# Designing an antibody against a DUF6883 protein

The target is a DUF6883 domain-containing protein from Cytophagia, possibly just one domain of it. Its site combines a helical face, a neighbouring strand and the N-terminus.

Target sequence: MSLLPFGEKAIVSLEKLTEYVLSETHEEGKNKARVFRNLLEITKEDACKLKEMIQTAVLVNEAKEGKIDRFGKRYSVDFEVKSPTNEVVTIRTGWIVRNDSPYPNFVTCFVLKN

The starting antibody Fv: VH: QVQLVQSGAEMKKPGASVKVSCKASGYISTTSFIHWVRQAPGQGLEWMGWIDLKLPLLNYAQKFQDWVTMTRDTSINTAYMELRLRSDDTAVYYCARAPLRIGRLVIEDWGQGTLVTVSS VL: DIQMTQSPSFLSASVGDRVTITCRASQGIRKYVAWYQQKPGKAPKLLIYAASNLHRGVPSRFGGSGSGTEFTLTISSLQPEDFATYYCQQNYKRPPTFGPGTKVEIK

Backbone model:
Amino acid sequence: MSLLPFGEKAIVSLEKLTEYVLSETHEEGKNKARVFRNLLEITKEDACKLKEMIQTAVLVNEAKEGKIDRFGKRYSVDFEVKSPTNEVVTIRTGWIVRNDSPYPNFVTCFVLKN
Amino acid sequence: QVQLVQSGAEMKKPGASVKVSCKASGYISTTSFIHWVRQAPGQGLEWMGWIDLKLPLLNYAQKFQDWVTMTRDTSINTAYMELRLRSDDTAVYYCARAPLRIGRLVIEDWGQGTLVTVSS
Amino acid sequence: DIQMTQSPSFLSASVGDRVTITCRASQGIRKYVAWYQQKPGKAPKLLIYAASNLHRGVPSRFGGSGSGTEFTLTISSLQPEDFATYYCQQNYKRPPTFGPGTKVEIK
């Protein structure tokens, strides 16, 4: 298993981080956003920091290959962070390399419990 | 151009802890990691983990994760490695910088090393 | 973990000799190999990265080659300052691992 293909050019939408991943009012994402706040003290105001963490993490952590479907090939990249209480917490990121581009696009991320 | 200056040698007994510091000076890019690598007397190099000085990112080597704690102080560009010592942990402990631009986990700059001697 | 081996473990050579050190990985690692030089009492120093790229400031008598599982470090004309221990390191997968070293001694 190797790194995310073209990870140095990975596309991470800041809007997806502010309006979905870290949105405590988003109908489908709010519970995961609260875990980011509760465990890591990461909120919408930290979206640029989280983006930078994700972009750095994909350069050094293995990618696991997922399904190939009509939209493209999917990958996940897990990475570890040090919490404000000095505990190690794992974040899972989801990616797609679409059929029309070689560059991975960020889909989502969330904190892994246990 | 980047210099890593480590804290001085330590003499400890089994069961004690040691905390080695590594201060980075010079240009530090946002994609540089500080690795910890040890070398027992007369032996080779063993990777212990890495920590980022800017972001809360790290990895521990699995064999060390239960008794090594890596921390940092971003305000003084200093990384720390704390180890609960066993009698076979005598080694030189190096911090080292790996900029991602020349390859994943390729170590470009090394600190001078910190000898930790464990004797009863 | 990917195991790295080196041969020979020890090498006696004279100034001016051509020296070749081999490193083998337990699985394919493409070109993700670095080479380090270490003198007694000193920290290691990067020589080669990505199997064949000479790090800045490293003399041109050093060269690296290989891919997959077998890699070589070559010193084309050994100089007095080249007597040291040489380590290969894979950086393909975590944990990055080092070879056991090749000590180059004066004959």
């Amino acid at each position: 298993m190797s790194l995310l293909p073209f990870g140095e050019k990975a596309i991470v939408s800041l809007e997806k981080l502010t309006e979905y991943v870290l949105s405590e009012t988003h109908e489908e994402g709010k519970n995961k956003a609260r875990v980011f706040r509760n465990l890591l003290e990461i909120t919408k105001e930290d979206a640029c920091k989280l983006k930078e963490m994700i972009q750095t993490a994909v350069l050094v952590n293995e990618a696991k290959e997922g399904k190939i479907d009509r939209f493209g090939k999917r990958y996940s990249v897990d990475f570890e962070v040090k919490s404000p209480t000095n505990e190690v917490v794992t974040i899972r990121t989801g990616w797609i390399v679409r059929n029309d581009s070689p560059y991975p696009n960020f889909v989502t991320c969330f904190v892994l419990k246990n | 151009q980047v210099q890593l200056v480590q804290s001085g040698a330590e003499m400890k007994k089994p069961g004690a802890s040691v905390k080695v510091s590594c201060k980075a000076s010079g240009y530090i890019s946002t994609t540089s990691f500080i690795h910890w690598v040890r070398q027992a007397p007369g032996q080779g190099l063993e990777w212990m983990g890495w920590i980022d000085l800017k972001l809360p990112l790290l990895n521990y080597a699995q064999k060390f994760q239960d008794w090594v704690t890596m921390t940092r102080d971003t305000s003084i560009n200093t990384a720390y490695m704390e180890l609960r010592l066993r009698s076979d942990d005598t080694a030189v402990y190096y911090c080292a910088r790996a900029p991602l631009r020349i390859g994943r986990l390729v170590i470009e700059d090394w600190g001078q090393g910190t000898l930790v001697t464990v004797s009863s | 973990d990917i195991q790295m081996t080196q041969s020979p473990s020890f090498l006696s050579a004279s100034v001016g000799d051509r020296v070749t050190i081999t490193c083998r990985a337990s699985q394919g690692i493409r070109k993700y190999v670095a080479w380090y030089q270490q003198k007694p009492g000193k920290a290691p120093k990067l020589l080669i990265y990505a199997a064949s790229n000479l790090h800045r400031g490293v003399p041109s008598r050093f060269g690296g080659s290989g891919s997959g599982t077998e890699f070589t470090l070559t010193i084309s004309s050994l100089q007095p300052e080249d007597f040291a221990t040489y380590y290969c390191q894979q950086n393909y997968k975590r944990p990055p691992t080092f070879g056991p070293g090749t000590k180059v001694e004066i004959k």

Numbering runs sequentially along each chain, and binder residues are labelled heavy or light. Nothing was measured in a lab: the structures are computed, and each outcome is a model's assessment of the interface. Each variant is built on the best design so far, the working design.

## 1. Heavy 56 and 58

Would arginine in place of heavy Pro56, with alanine in place of heavy Leu58, change predicted binding?

Yes, it is much weaker. Pro56 lies against the target's Lys49 and Met53, and Leu58 covers its strand from Glu80 to Lys82. The variant has no reliable pose. A positive charge near lysines or the lost hydrophobic cover could be responsible.

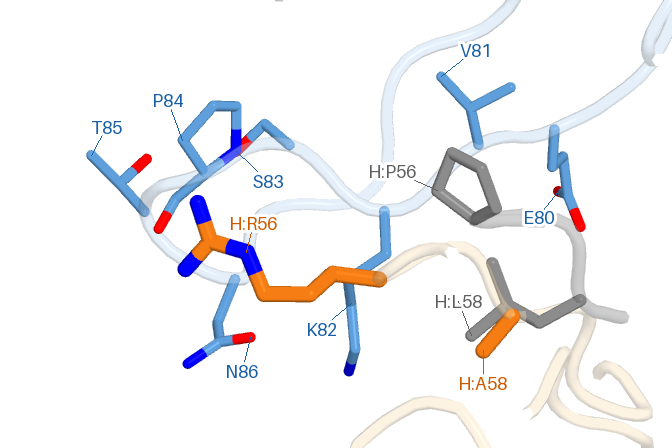
Heavy Arg56 and Ala58 overlaid on the earlier pose near target Glu80 to Asn86, with old side chains gray, new ones orange and target residues blue. Throughout, dashed lines are the polar contacts of just the one model drawn; a bond that most other predictions lack is treated as absent in the text.

## 2. Heavy 58 and 100

Is tryptophan in place of heavy Leu58, with valine in place of heavy Leu100, predicted to raise affinity, lower it or leave it alone?

Predicted affinity falls sharply, and the model cannot place the antibody with confidence. Tryptophan may crowd the target's strand, or valine may fall short of target Leu59, which Leu100 contacts.

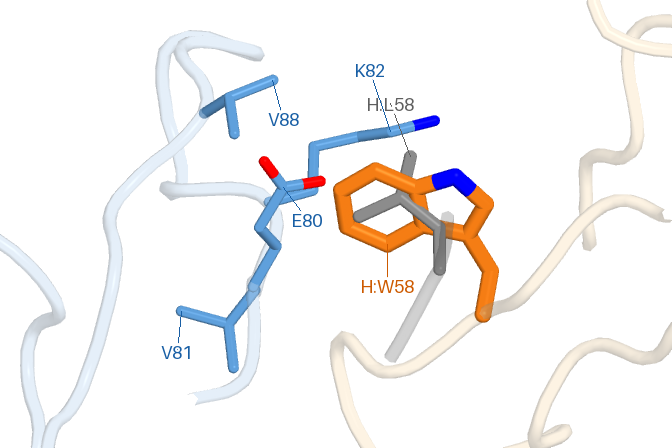
Heavy Trp58 beside target Glu80, Val81, Lys82 and Val88.

## 3. Heavy 30

How does a variant with valine in place of heavy Thr30 bind?

Far more weakly in the model, with no dependable pose. Valine swaps a hydroxyl for a methyl group, but Thr30 has no steady target contact here, so the contacts do not explain the loss.

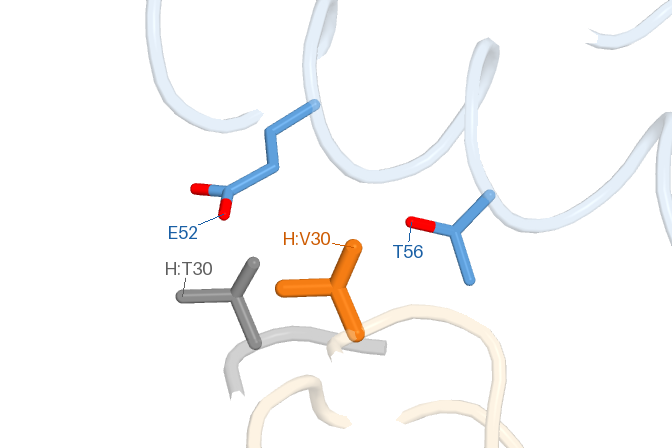
Heavy Val30 with target Glu52 and Thr56.

## 4. Heavy 50 and 58

What's the verdict on glutamate in place of heavy Trp50 and proline in place of heavy Leu58?

Unfavourable: predicted binding is much weaker, and the pose becomes uncertain. Trp50 rests on target Val60, a poor partner for a charge, while proline restricts the backbone beside the target's strand. Either could do harm.

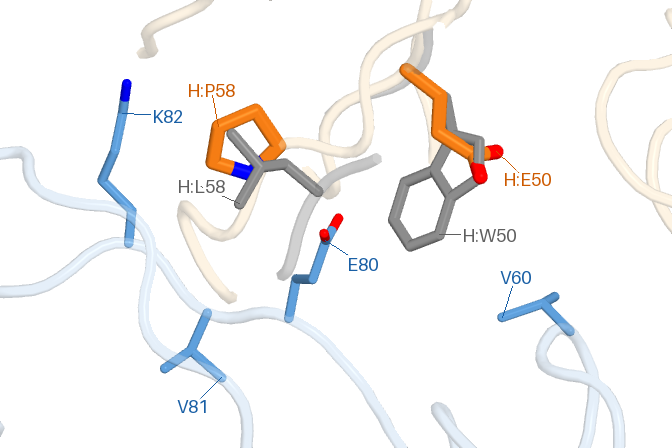
Heavy Glu50 and Pro58 overlaid on the earlier pose, with target Val60 and Glu80 to Lys82.

## 5. Heavy 100 and light 94

Which binds more tightly, the working design or a variant with isoleucine in place of heavy Leu100 and tyrosine in place of light Arg94?

The variant is predicted to, and it becomes the working design. Isoleucine keeps the contact with target Leu59. Where arginine only grazes target Asn61, tyrosine hydrogen-bonds to the backbone of target Val60, and light Tyr92 now meets target Met1. Either mutation may contribute.

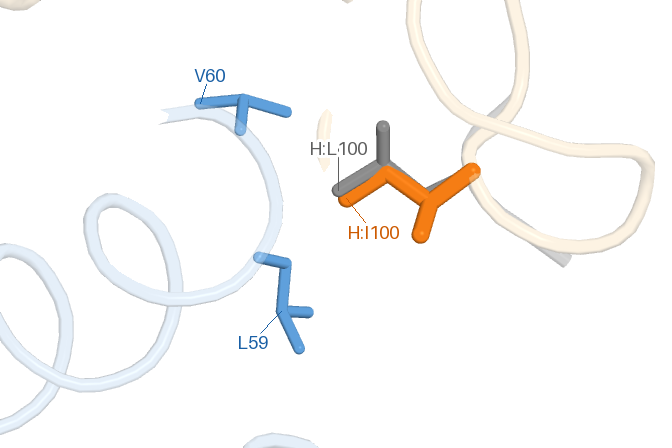
Heavy Ile100 beside target Leu59 and Val60.

## 6. Heavy 100 and light 94

Would leucine in place of both heavy Ile100 and light Tyr94 make a difference?

Yes, modelled binding is much weaker. Heavy Leu100 still contacts target Leu59, but light Leu94 only brushes target Val60 and Asn61, and heavy Arg104 leaves target Met1. Leucine's side chain cannot make tyrosine's hydrogen bond, a plausible cost, though the mutations are not tested separately.

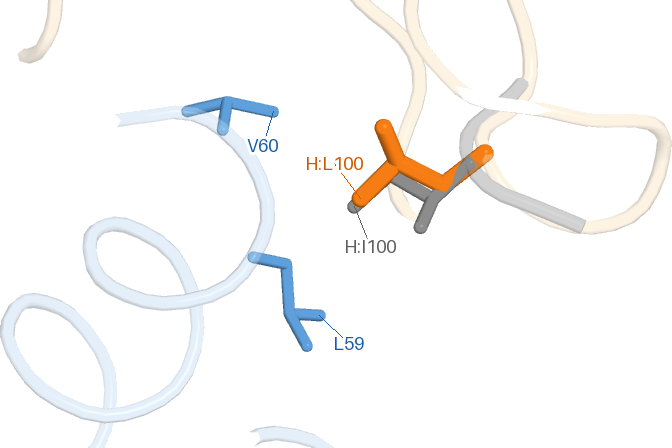
Heavy Leu100 beside target Leu59 and Val60.

## 7. Heavy 52

Does asparagine in place of heavy Asp52 enhance affinity, reduce it or do neither?

It greatly enhances predicted affinity and is carried forward. Aspartate has no steady target contact, whereas asparagine lightly touches target Thr56, and heavy Leu55 now packs there too. Removing a negative charge may let this loop settle against a largely uncharged patch of helix.

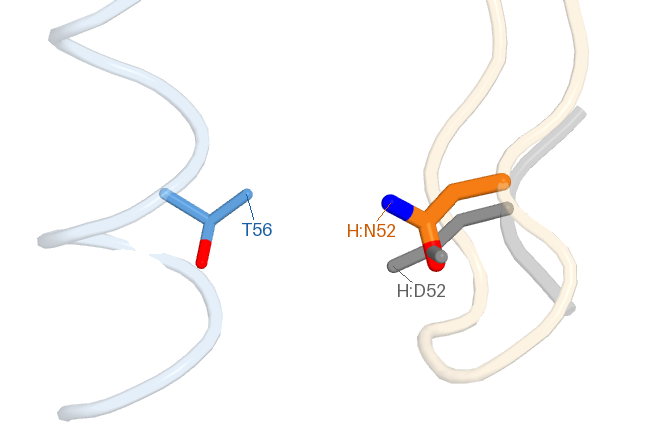
Heavy Asn52 near target Thr56.

## 8. Heavy 31 and light 96

How does the antibody fare with lysine in place of heavy Thr31 and tyrosine in place of light Pro96?

It is expected to bind more tightly, so both mutations stay. Threonine hardly reaches target Leu59, while the longer lysine lies against it. Light position 96 has no steady target contact before or after. Heavy Thr30 gains a hydrogen bond to target Glu52, and heavy Arg104 one to the backbone of target Met1. Heavy Leu105 takes over from Arg104 on target Val60. Neither mutation can be credited alone.

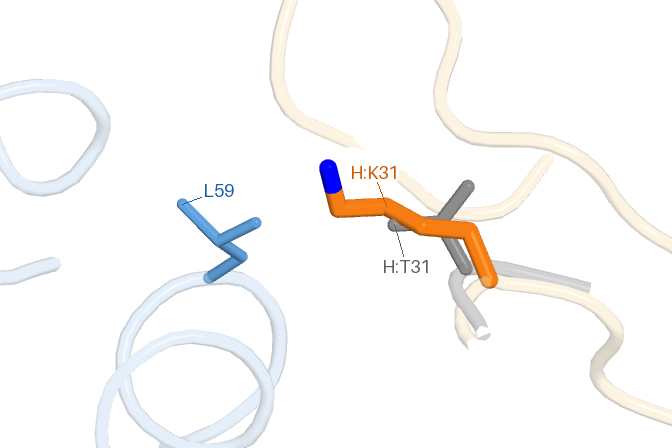
Heavy Lys31 beside target Leu59.

## 9. Heavy 30 and 55

What's the verdict on leucine in place of heavy Thr30 and asparagine in place of heavy Leu55?

Unfavourable, with far weaker predicted binding in a different pose. Position 30 loses its hydrogen bond to target Glu52. Leu55 covers target Glu52, Met53 and Thr56, but polar asparagine merely skims target Glu8 and Leu59. Together the mutations seem to unseat the antibody from the helix.

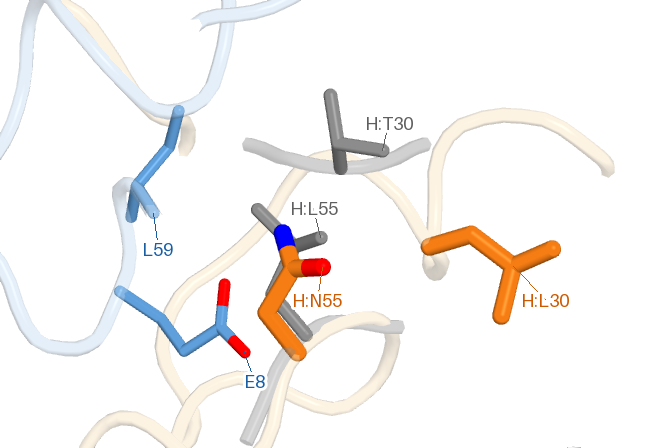
Heavy Leu30 and Asn55, with the old binder overlaid on the new pose, near target Glu8 and Leu59.

## 10. Heavy 33 and 105

Which holds the target better, the working design or a variant with glutamate in place of both heavy Phe33 and heavy Leu105?

The working design, by a wide predicted margin. Both original residues contact target Val60, and Phe33 also covers target Thr56. The variant finds no convincing pose, probably because burying charges against this patch is costly.

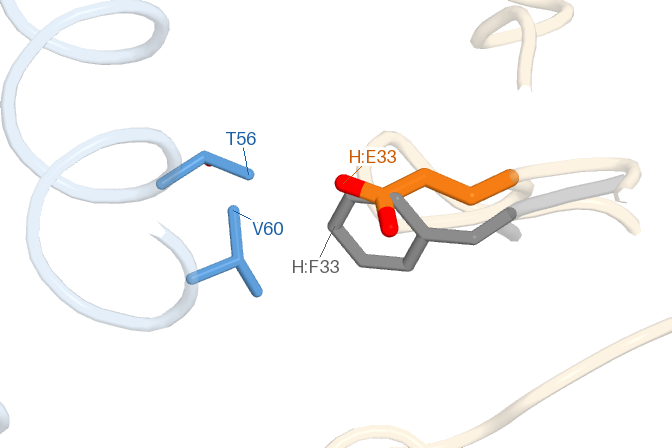
Heavy Glu33 overlaid on the earlier pose, with target Thr56 and Val60.

## 11. Heavy 58 and 105

Would isoleucine in place of heavy Leu58 and proline in place of heavy Leu105 alter binding?

No, the prediction is essentially the same, and the working design stays. Isoleucine keeps the strand contacts and adds a backbone hydrogen bond with target Glu80, while proline still rests on target Val60. Heavy Leu57 loses target Met53. Both replacements are nonpolar, which may explain the tolerance.

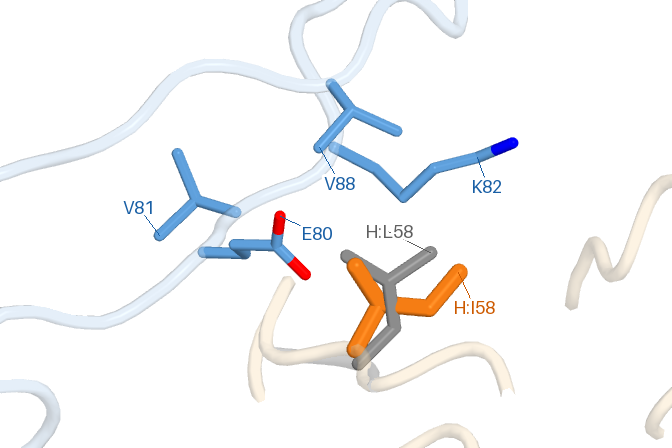
Heavy Ile58 beside target Glu80, Val81, Lys82 and Val88.

## 12. Light 94

Is arginine in place of light Tyr94 affinity-enhancing, affinity-reducing or neutral?

Neutral in the model, so tyrosine stays. Arginine gives up tyrosine's contact with target Met1, but keeps the hydrogen bond to the target's Val60 backbone and adds one to its Asn61. Heavy Asn59 also bonds to target Glu80. In this background, either long hydrogen-bond donor seems to serve.

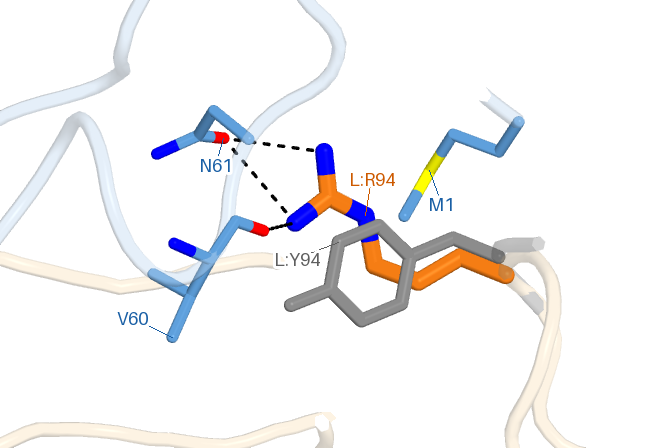
Light Arg94 with target Met1, Val60 and Asn61.

## 13. Heavy 50 and light 92

How does a variant with leucine in place of heavy Trp50 and valine in place of light Tyr92 bind?

Much more weakly, by prediction. Leucine loses tryptophan's contact with target Val60. Valine still touches target Met1 but lacks Tyr92's hydrogen bonds to it. New bonds from heavy Asn59 and light Tyr96 apparently cannot offset these and neighbouring losses.

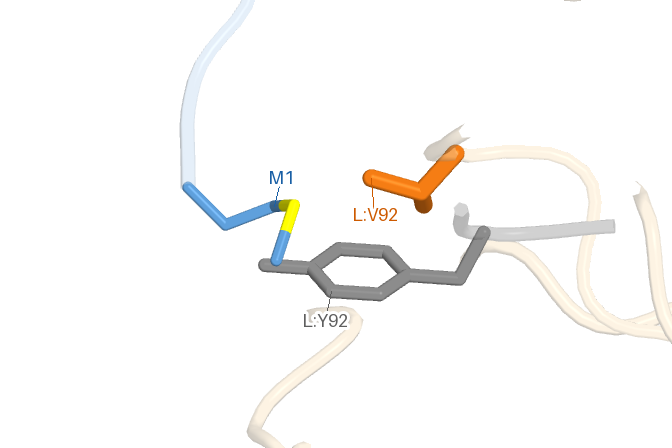
Light Val92 beside target Met1.

## 14. Heavy 58

What's the verdict on glutamate in place of heavy Leu58?

Strongly unfavourable for predicted binding. Glutamate forms a salt bridge with target Lys82 but gives up leucine's packing on target Glu80 and Val81. Heavy Leu57 and Ile100 also lose contacts. Hydrophobic cover along the strand appears to be worth more than the charge pair.

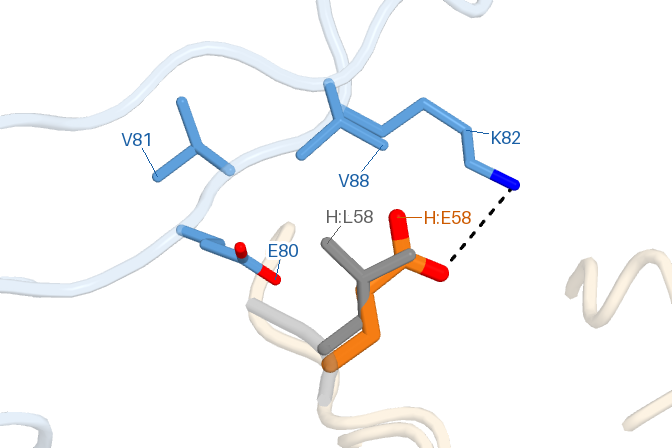
Heavy Glu58 with target Glu80, Val81, Lys82 and Val88.

## 15. Heavy 50

Which binds more tightly, the working design or a variant with valine in place of heavy Trp50?

The working design, with a large computed advantage. Valine no longer reaches target Val60, and although light Tyr94 now packs there, heavy Lys31, Phe33 and Leu55 each lose a helix contact. The large ring probably supports its neighbours as well as touching the target.

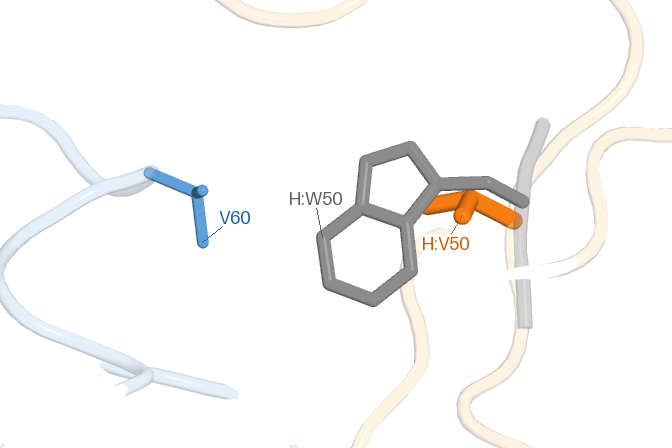
Heavy Val50 with target Val60.

## 16. Heavy 100

Would tryptophan in place of heavy Ile100 change binding?

Yes, it is predicted to be far weaker, with no trustworthy pose. Isoleucine fits against target Leu59 and Val60, where tryptophan is probably too bulky.

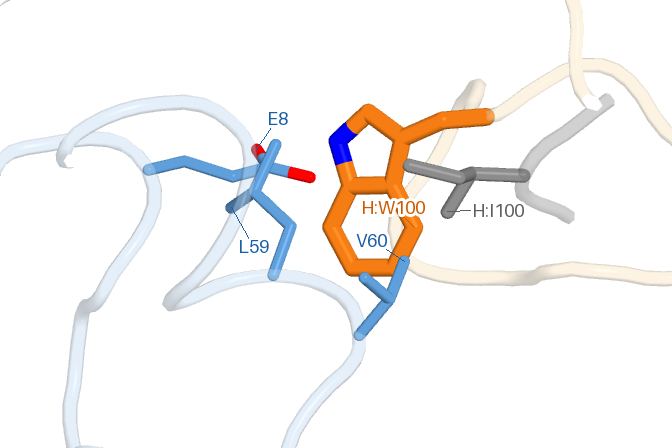
Heavy Trp100 overlaid on the earlier pose, near target Glu8, Leu59 and Val60.

## What does this target want from a binder?

The best design is variant 8, which carries heavy Lys31, Asn52 and Ile100 with light Tyr94 and Tyr96. It is predicted to bind far better than the start, with a confidently modelled interface.

Its sequence: VH: QVQLVQSGAEMKKPGASVKVSCKASGYISTKSFIHWVRQAPGQGLEWMGWINLKLPLLNYAQKFQDWVTMTRDTSINTAYMELRLRSDDTAVYYCARAPIRIGRLVIEDWGQGTLVTVSS VL: DIQMTQSPSFLSASVGDRVTITCRASQGIRKYVAWYQQKPGKAPKLLIYAASNLHRGVPSRFGGSGSGTEFTLTISSLQPEDFATYYCQQNYKYPYTFGPGTKVEIK

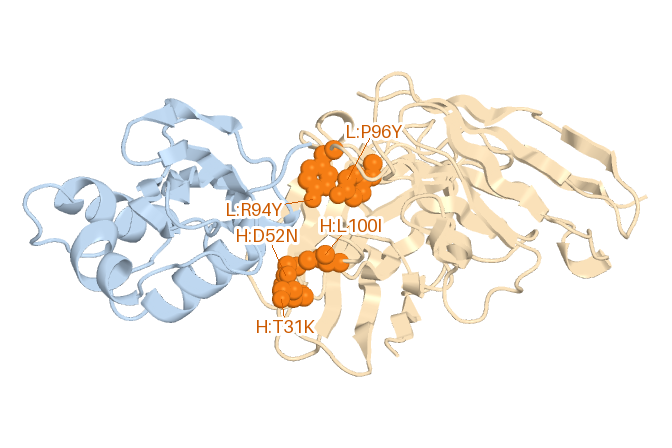
The final complex, with the target pale blue, the binder pale orange and side chains that differ from the start as orange spheres.

The predictions favor hydrophobic cover on the target's helix from Met53 to Val60: aromatic rings at heavy 33 and 50, leucines at heavy 55 and 57, and moderately sized nonpolar residues at heavy 100 and 105. Along the target's strand, they favor leucine or isoleucine at heavy 58, next to Pro56 and its backbone bond with target Lys82. Several of these preferences rest on paired mutations or contacts alone.

Favored polar features are neutral asparagine at heavy 52, threonine at heavy 30 facing target Glu52, tyrosine at light 92 holding target Met1, and a donor at light 94 that reaches the target's Val60 backbone.

The predictions argue against acidic side chains on the hydrophobic surfaces, even where a salt bridge forms, and against shrinking heavy Trp50, replacing the hydroxyl of heavy Thr30 or putting tryptophan at heavy 100.